Researcher: The target is a helix-hairpin-helix DNA-binding motif class 1 domain-containing protein from Pseudomonas, possibly just one domain of it: MRFIWIVTLLALLSPWAGACEPSAIAATKPADPAPLNINVADATALQRLRGIGAVKAQAIVDHRQAHGAFASVDELLEVKGIGKALLQRNRELLSVD

The starting binder is an antibody Fv: VH: QVQLQQSGAELARPGASVKLSCKASGYTFTDYDISWVKQRTGQGLEWIGENNIFFARTYHNEKFRGKATLTADKSSSTAYVQLSSLTSEDSAVYFCARIDDRGTLDYWGQGTLVTVSA VL: DVLMTQTPLSLPVSLGDQASISCRSSQSLVDGDGDNILEWYLQKPGQSPKLLIYKASNRASGVPDRFSGSGSGTDFTLKISRVEAEDLGVYYCFQGLYDPPTFGGGTKLEIK

Computed backbone of the complex, before any changes:
């Protein structure tokens, strides 16, 4: 009888292990993933965009380093090689924040 | 050696659904998009849609809205297209193809024949 | 949708002849870099399509130099300087600049 009470008290104090891992919930809902933030994404991540290879990815990185953070996704049109068609294809994948 | 290995031929009845697979090997699956292309016997090529595996996003040709559903399983490096409400118009060879960083379809699967008959 | 019109539909040639295939797009395929985003694919009998040319004029790896692409804007040409038996099949132009990506109707190269 004394051993059962100790086990019950320890079980009540262990919700932290189960309740403190919300990462499983966050990891299971990527169906609508957050857009890629063009102000922090590295060239490797930018190359996953539609029609953006190493040259254009580096051009985006170089532009924000030289001219500061993009204020809107539309400011990508100021980057060499980024035209309206390419921006439109990727618009849903992109954010500035 | 990049390879896209597609599932075997399908025989289906009108109104049924089939799910075709495309298993990728020889590269990191999440690095490249997978596109799906339809070819009816003796006819040209139609682009169905594209799965951006890295972002878990899909893009469809409007002609295939409600017909084709694109999915992928990162753990098995496999892309899927599910064809629903099959009709004889869906009888075709279905190809998967990898989209490279130039936007080209650089590697193609061997194709899967789907035959829809009453 | 961008309409891709290929001519001719069928092209019978003798081995060793030059072949020329035309593709016209309903709108310009020039991107923000000034590149022409137009590709050519060959589908040999019983095979999957294979990339021949990208950006209108660049040969893909392993493609013989008898294949050349040219053109700009809306008008593009694929030339084969000396047709070989292995060149038989259907040639498709393709644009992936605008959604949805679209293929031309195909040109069947046949040895007469």
């Amino acid at each position: 009888m004394r051993f059962i009470w100790i086990v019950t008290l320890l079980a009540l104090l262990s919700p932290w292990a189960g309740a403190c891992e919300p990462s499983a919930i966050a990891a299971t809902k990527p169906a609508d993933p957050a857009p890629l933030n063009i102000n922090v994404a590295d060239a490797t991540a930018l190359q996953r965009l539609r029609g953006i290879g190493a040259v254009k990815a580096q051009a985006i990185v170089d532009h924000r380093q030289a001219h500061g953070a993009f204020a809107s996704v539309d400011e990508l049109l100021e980057v060499k090689g980024i035209g309206k068609a390419l921006l439109q294809r990727n618009r849903e994948l992109l954010s500035v924040d | 050696q990049v390879q896209l290995q597609q599932s075997g031929a399908e025989l289906a009845r009108p109104g049924a659904s089939v799910k075709l697979s495309c298993k990728a090997s020889g590269y990191t699956f999440t690095d490249y998009d997978i596109s799906w292309v339809k070819q009816r016997t003796g006819q040209g090529l139609e682009w169905i849609g594209e799965n951006n595996i890295f972002f878990a996003r899909t893009y469809h040709n409007e002609k295939f809205r409600g017909k084709a559903t694109l999915t992928a399983d990162k753990s098995s490096s496999t892309a899927y297209v599910q064809l629903s409400s099959l009709t004889s118009e869906d009888s075709a060879v279905y190809f998967c193809a990898r989209i490279d960083d130039r936007g080209t379809l650089d590697y193609w699967g061997q194709g899967t024949l789907v035959t829809v008959s009453a | 949708d961008v309409l891709m019109t290929q001519t001719p539909l069928s092209l019978p040639v003798s081995l060793g002849d030059q072949a020329s295939i035309s593709c016209r797009s309903s709108q310009s395929l020039v991107d923000g870099d000034g590149d022409n985003i137009l590709e050519w694919y060959l589908q040999k009998p019983g095979q999957s399509p294979k990339l021949l040319i990208y950006k209108a004029s660049n040969r893909a790896s392993g493609v013989p130099d008898r294949f050349s692409g040219s053109g700009s804007g809306t008008d593009f040409t694929l030339k084969i300087s000396r047709v070989e038996a292995e060149d038989l099949g259907v040639y498709y132009c393709f644009q992936g600049l605008y959604d949805p990506p679209t293929f031309g109707g195909g040109t069947k190269l046949e040895i007469k």

Where does it sit?

Modeller: On a site that includes helical residues R48, K56, A85, R89 and L93, and loops at L49–G53 and G81–G83. Acidic binder residues meet the basic side chains, while VH F55 rests against L36, R48, L49 and L93. Binder residues always carry VH or VL and are numbered sequentially along each chain; the rest are the target's. All structures are predicted, and every verdict on binding is computed from them, not measured.

Researcher: What does the first candidate, VL G32Y/G96R, do?

Modeller: It is predicted to bind worse, so the starting design remains the baseline. VL G32 in CDR-L1 originally grazes G81 and G83, and VL G96 in CDR-L3 makes a backbone hydrogen bond to R89. The candidate has no reliable pose, so its contacts can't be read. Crowding is plausible, as is repulsion between the new arginine and R89, but the two substitutions can't be separated.

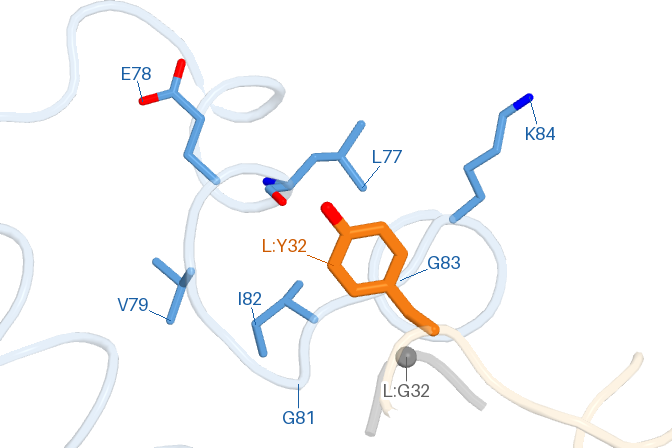
VL G32Y laid onto the earlier pose near G81, I82 and G83, with the old side chain gray, the new one orange and target residues blue. Dashes in these pictures mark polar contacts in a single prediction; the description keeps to bonds found in a majority of the models.

Researcher: And VH D101S/G103L, in CDR-H3?

Modeller: Predicted affinity rises, and this becomes the baseline. VH G103 has no consistent contact, whereas leucine there lies against G51. Serine at VH 101 brushes G51 as well as the I52 and G53 that aspartate skims, and VL D99 now packs against R89. Glycine leaves the target's backbone exposed, so leucine may be covering it while serine fits alongside. This pair alone can't apportion the credit.

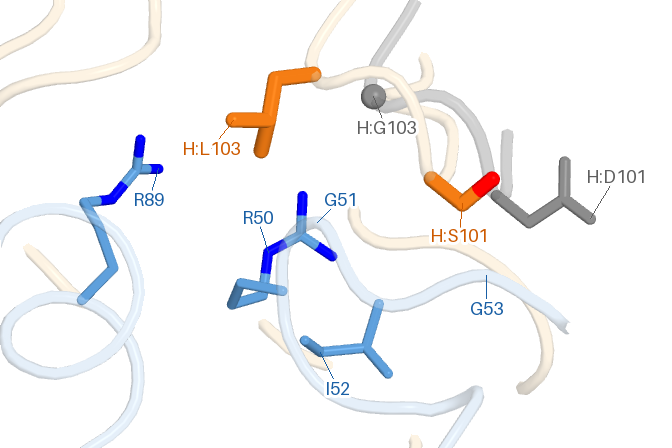
VH D101S/G103L beside R50, G51, I52, G53 and R89.

Researcher: What about the neighbouring VH D100N?

Modeller: It ranks higher and is carried forward. Neither residue makes a lasting contact with the target, so the contacts don't explain the gain. Removing a charge might alter the shape CDR-H3 prefers, but that is conjecture.

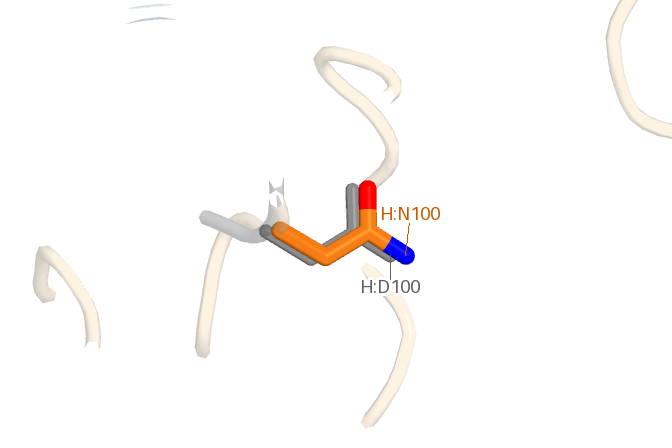
VH D100N, with no target residue close enough to be drawn.

Researcher: How does VH Y59N fare in CDR-H2?

Modeller: It is predicted to improve binding and joins the baseline. Tyrosine packs against R50, while asparagine only skims R50, R89 and E92. Meanwhile R50 changes partners: it gains a salt bridge to VH D33 and packing from VH E50 and VH L103. VL D99 loses its salt bridges to R50 and R89, and its packing on R89. I infer that removing the ring lets R50 settle more favorably against VH.

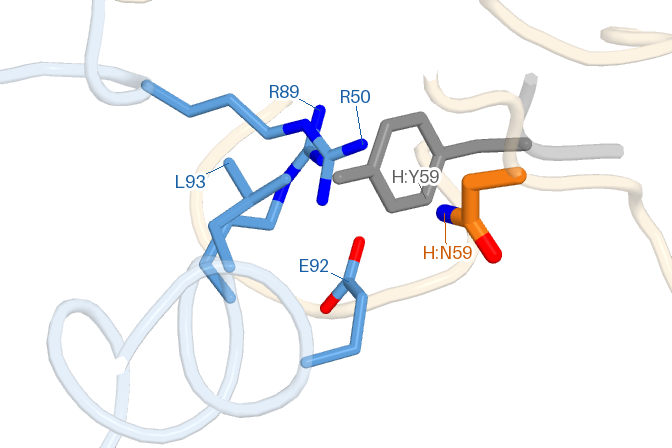
VH Y59N with R50, R89, E92 and L93.

Researcher: What happens with VL N36S?

Modeller: Predicted binding is about the same, and the baseline stays. This CDR-L1 position has no steady contact with either side chain, which fits the lack of effect.

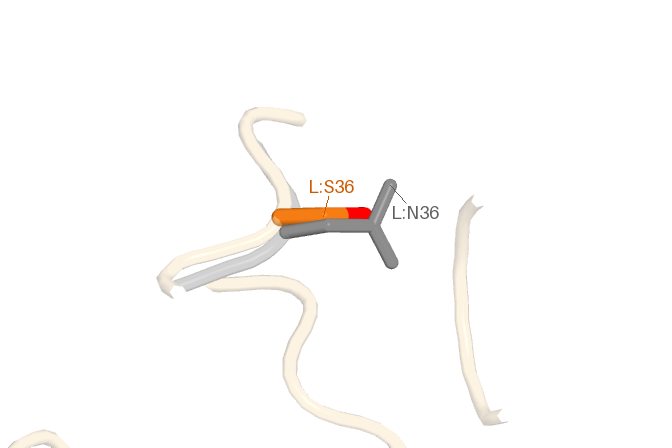
VL N36S, with no target residue near enough to appear.

Researcher: Suppose VH N52D puts another acid in CDR-H2.

Modeller: The candidate ranks about level and isn't kept. Asparagine hydrogen-bonds to the backbone of R48; aspartate instead forms a salt bridge with R50. However, VH D33 loses its own bridge to R50, and VH D31 stops packing on R48. The new acid seems to replace an existing partner, with no net benefit.

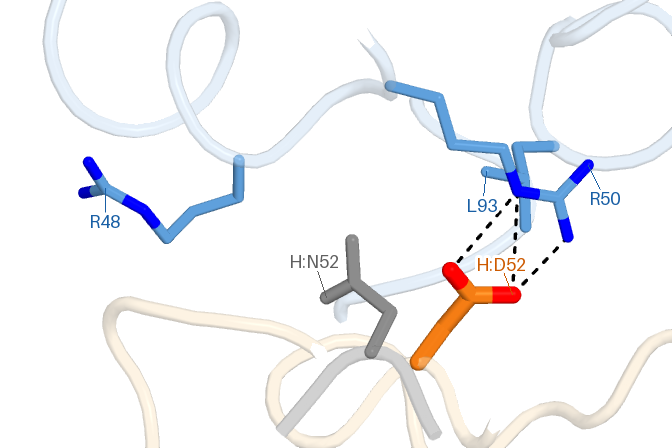
VH N52D with R48, R50 and L93.

Researcher: What if VH S101D restores the original aspartate?

Modeller: Predicted affinity falls sharply. Serine lightly touches G51, I52 and G53, whereas aspartate presses on G53. A carboxylate against this loop may lose water without finding a positive partner. Because VH L103 is still present, this reversal shows that serine itself matters in the current baseline.

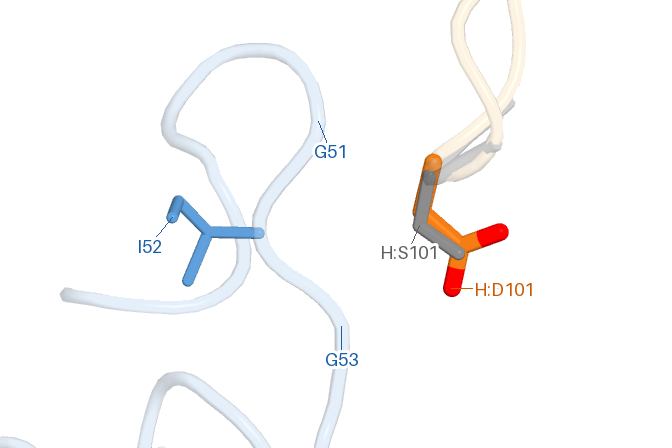
VH S101D beside G51, I52 and G53.

Researcher: And a hydrophobic residue there, VH S101L?

Modeller: It is predicted to bind far worse. Leucine turns those light touches into packing on all three loop residues, and VH D33, VH N52 and VH A56 gain packing too. But the salt bridges from VH R57 to D32 and VL D31 to K56 disappear, as does VH D31's packing on R48. The bulk probably shifts the binder at the expense of distant pairings.

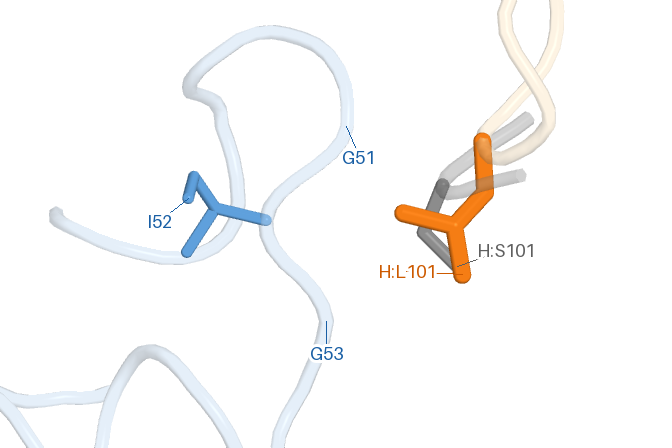
VH S101L next to G51, I52 and G53.

Researcher: How about VH S101N?

Modeller: That ranks lower, so serine stays. Like aspartate, asparagine bears on G53 where serine merely skims the loop. Acidic, hydrophobic and neutral polar replacements all lose, and all are larger than serine, which suggests limited room. The milder loss with asparagine hints that aspartate's charge adds a penalty.

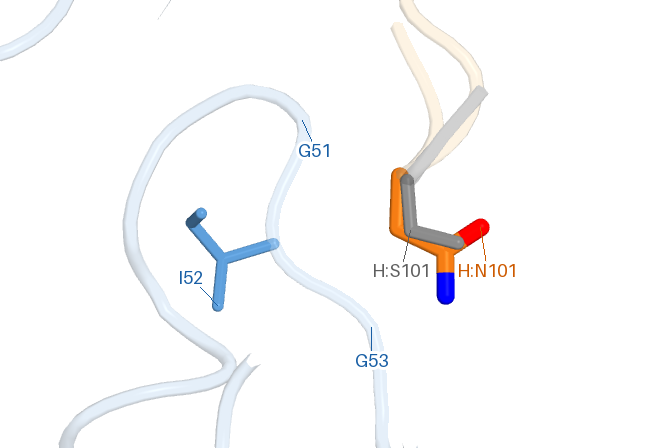
VH S101N alongside G51, I52 and G53.

Researcher: Over in CDR-L3, what does VL G96F do?

Modeller: It is predicted to impair binding severely. The backbone hydrogen bond to R89 survives and the ring adds packing on that arginine, but VL P101 loses its own packing there. The ring may displace a better arrangement, or the loop may need glycine's flexibility. The earlier pair containing VL G96R fits either reading without proving it.

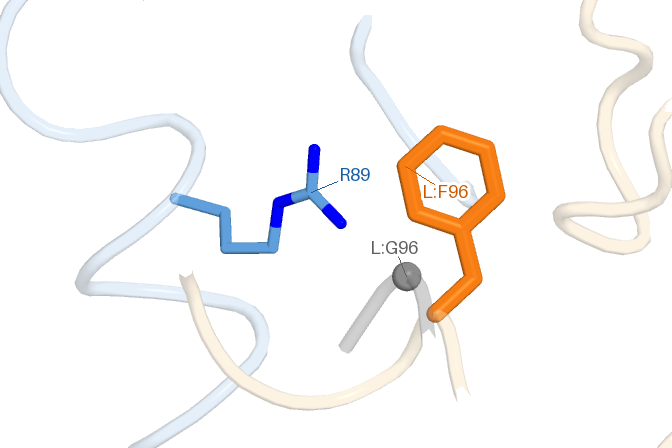
VL G96F beside R89.

Researcher: What comes of VH D33H/VL D33N?

Modeller: The pair ranks far lower. In CDR-H1, histidine trades the salt bridge to R50 for packing on it and a hydrogen bond to the R48 backbone. In CDR-L1, asparagine trades the bridge to K56 for a hydrogen bond to the G81 backbone. Those contacts apparently can't replace two charge pairs, though neither substitution can be blamed individually.

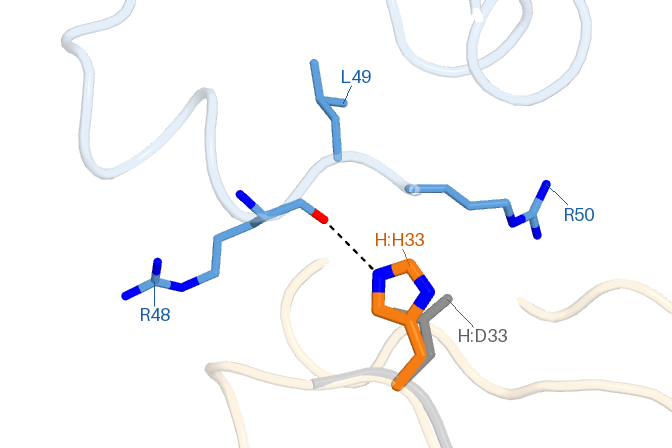
VH D33H with R48, L49 and R50, the old binder laid onto the new pose.

Researcher: And VL D33L alone?

Modeller: Predicted affinity drops, and the aspartate is retained. Leucine packs against K56, K80 and G81 but cannot make the salt bridge to K56, and VH D31 loses its packing on R48. Beside these lysines, complementary charge seems to be worth more than hydrophobic contact.

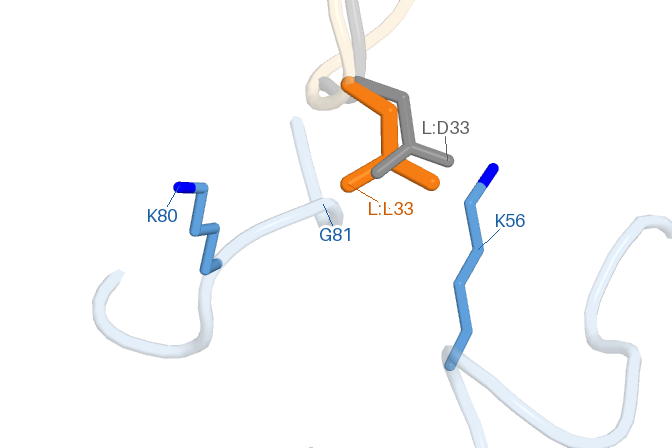
VL D33L with K56, K80 and G81, the old binder laid onto the new pose.

Researcher: How does VH F54L compare?

Modeller: It is predicted to bind much worse. Both side chains at this CDR-H2 position pack on R48, but with leucine, VH D31 no longer packs on R48, VH F55 loses L49, and VH R57 loses its salt bridge to D32. A flat aromatic ring can lie along an arginine and attract its charge, which leucine cannot do as well. The ring may thereby hold its neighbours in place.

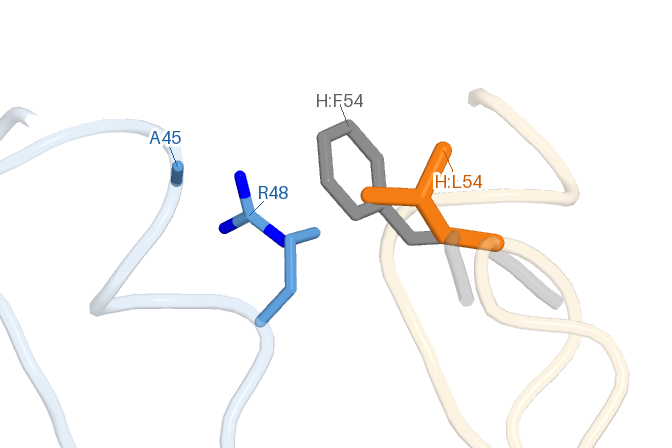
VH F54L near A45 and R48.

Researcher: What about VL G32H?

Modeller: Predicted affinity falls steeply. Glycine just grazes G81, I82 and G83, while histidine packs on all three. VH N52 gains packing on L93, but the bridge between VH R57 and D32 is lost. As at VH 101, bulk against a glycine-rich target loop may push the binder out of position. That also fits the pair containing VL G32Y.

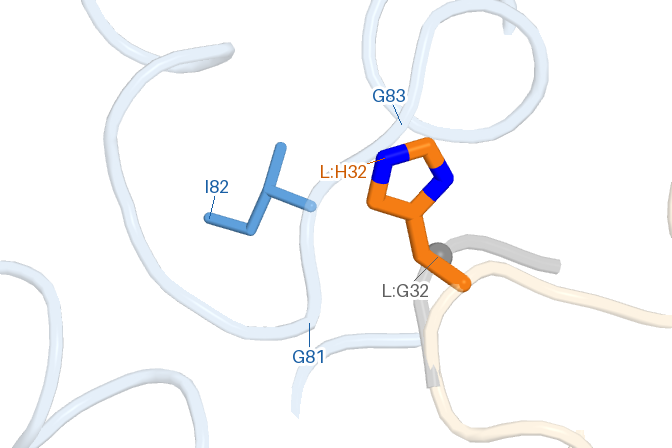
VL G32H beside G81, I82 and G83.

Researcher: What does VH A56S/N59Y give?

Modeller: This candidate ranks lower. Alanine and serine at VH 56 both just brush P33. The restored tyrosine packs on R50 again, and VL D99 regains its bridges to R50 and R89 and its packing on R89. In exchange, R50 loses the VH D33 bridge and the packing from VH E50 and VH L103. This undoes the earlier rearrangement, making tyrosine the likelier cause, although the serine may contribute.

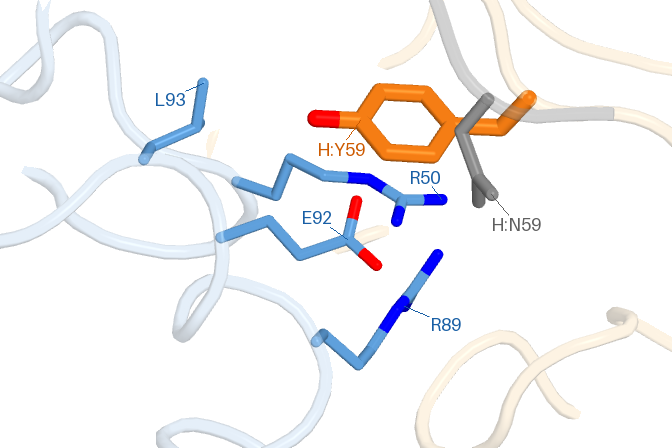
VH N59Y with R50, R89, E92 and L93.

Researcher: And removing the side chain with VL D99G?

Modeller: Predicted binding is essentially unchanged, and the baseline stands. With VH N59 in place, this CDR-L3 aspartate has already given up its salt bridges and only grazes R89, as glycine does. There seems to be little left to lose.

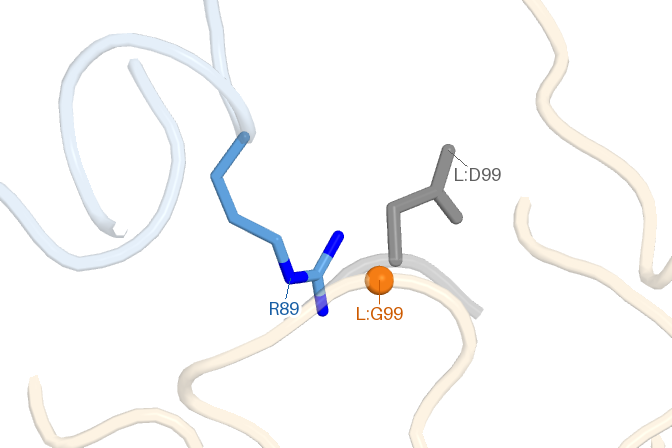
VL D99G near R89.

Researcher: What is the effect of swapping isomers with VH L103I?

Modeller: The candidate is predicted to bind far worse. Leucine packs on both R50 and G51, while isoleucine keeps only G51. Isoleucine branches closer to the backbone, which may change its reach or constrain CDR-H3. Shape appears to matter here as well as hydrophobicity.

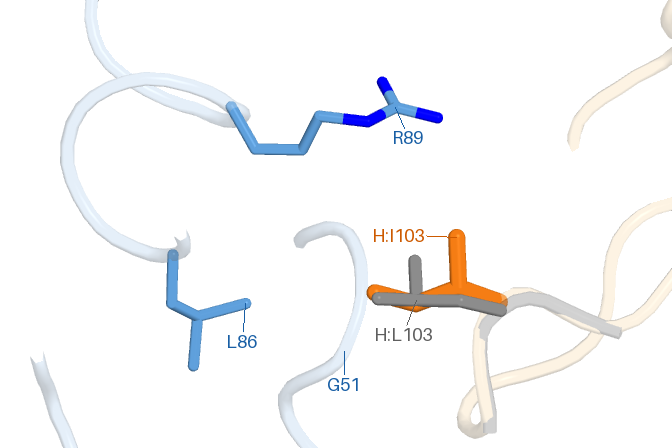
VH L103I with G51, L86 and R89, the old binder laid onto the new pose.

Researcher: How does VH R57Y turn out?

Modeller: It ranks about the same, so arginine stays. Arginine packs on D32 and L93, forms a salt bridge with D32 and hydrogen-bonds to the P33 backbone. Tyrosine packs on E92 and L93 instead, and VH F54 gains contact with A31. The two arrangements seem comparable, so losing the D32 bridge is unlikely to explain the earlier large drops by itself.

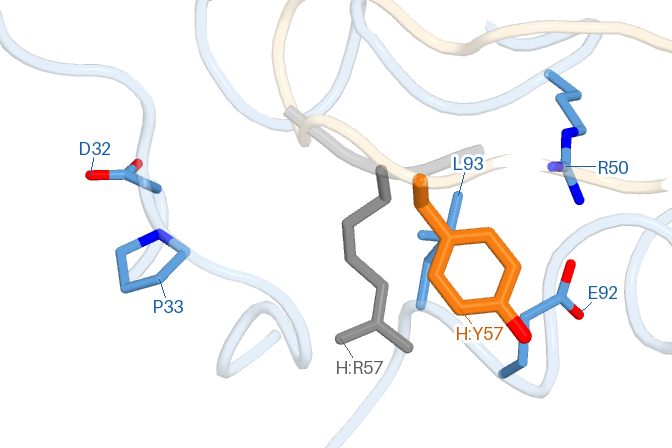
VH R57Y with D32, P33, R50, E92 and L93.

Researcher: Which design is best overall?

Modeller: The one carrying VH Y59N/D100N/D101S/G103L, with VL unchanged. It is predicted to bind far better than the start, and its modelled interface is moderately confident. Its sequences are: VH: QVQLQQSGAELARPGASVKLSCKASGYTFTDYDISWVKQRTGQGLEWIGENNIFFARTNHNEKFRGKATLTADKSSSTAYVQLSSLTSEDSAVYFCARINSRLTLDYWGQGTLVTVSA VL: DVLMTQTPLSLPVSLGDQASISCRSSQSLVDGDGDNILEWYLQKPGQSPKLLIYKASNRASGVPDRFSGSGSGTDFTLKISRVEAEDLGVYYCFQGLYDPPTFGGGTKLEIK

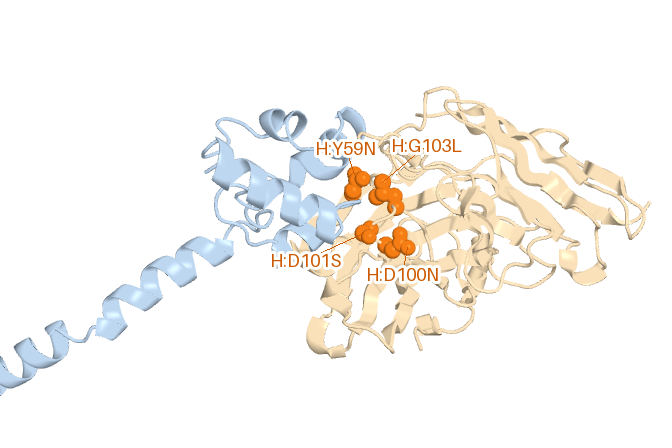
The whole final complex, with the target pale blue, the binder pale orange and side chains that differ from the start as orange spheres.

Researcher: So what does this target want from a binder?

Modeller: The predictions favor acids facing its basic residues: VH D31 at R48, VH D33 at R50, VH E50 at R50 and R89, and VL D31 and VL D33 at K56. They favor an aromatic ring at VH 54 against R48, leucine at VH 103 over R50 and G51, and asparagine over tyrosine at VH 59. Asparagine is also preferred at VH 100, for reasons the contacts don't reveal. VH F55 on the hydrophobic patch, and VL L97 and VL Y98 on A85, support the modelled interface but are never varied.

Close to the glycine-rich loops and R89, the predictions favor small residues: serine at VH 101 and glycine at VL 32 and VL 96. VH 52, VH 57, VL 36 and VL 99 tolerate the alternatives tried. The things to avoid are bulk at the tight positions, isoleucine at VH 103, and giving up a charge pair with K56 for hydrophobic packing.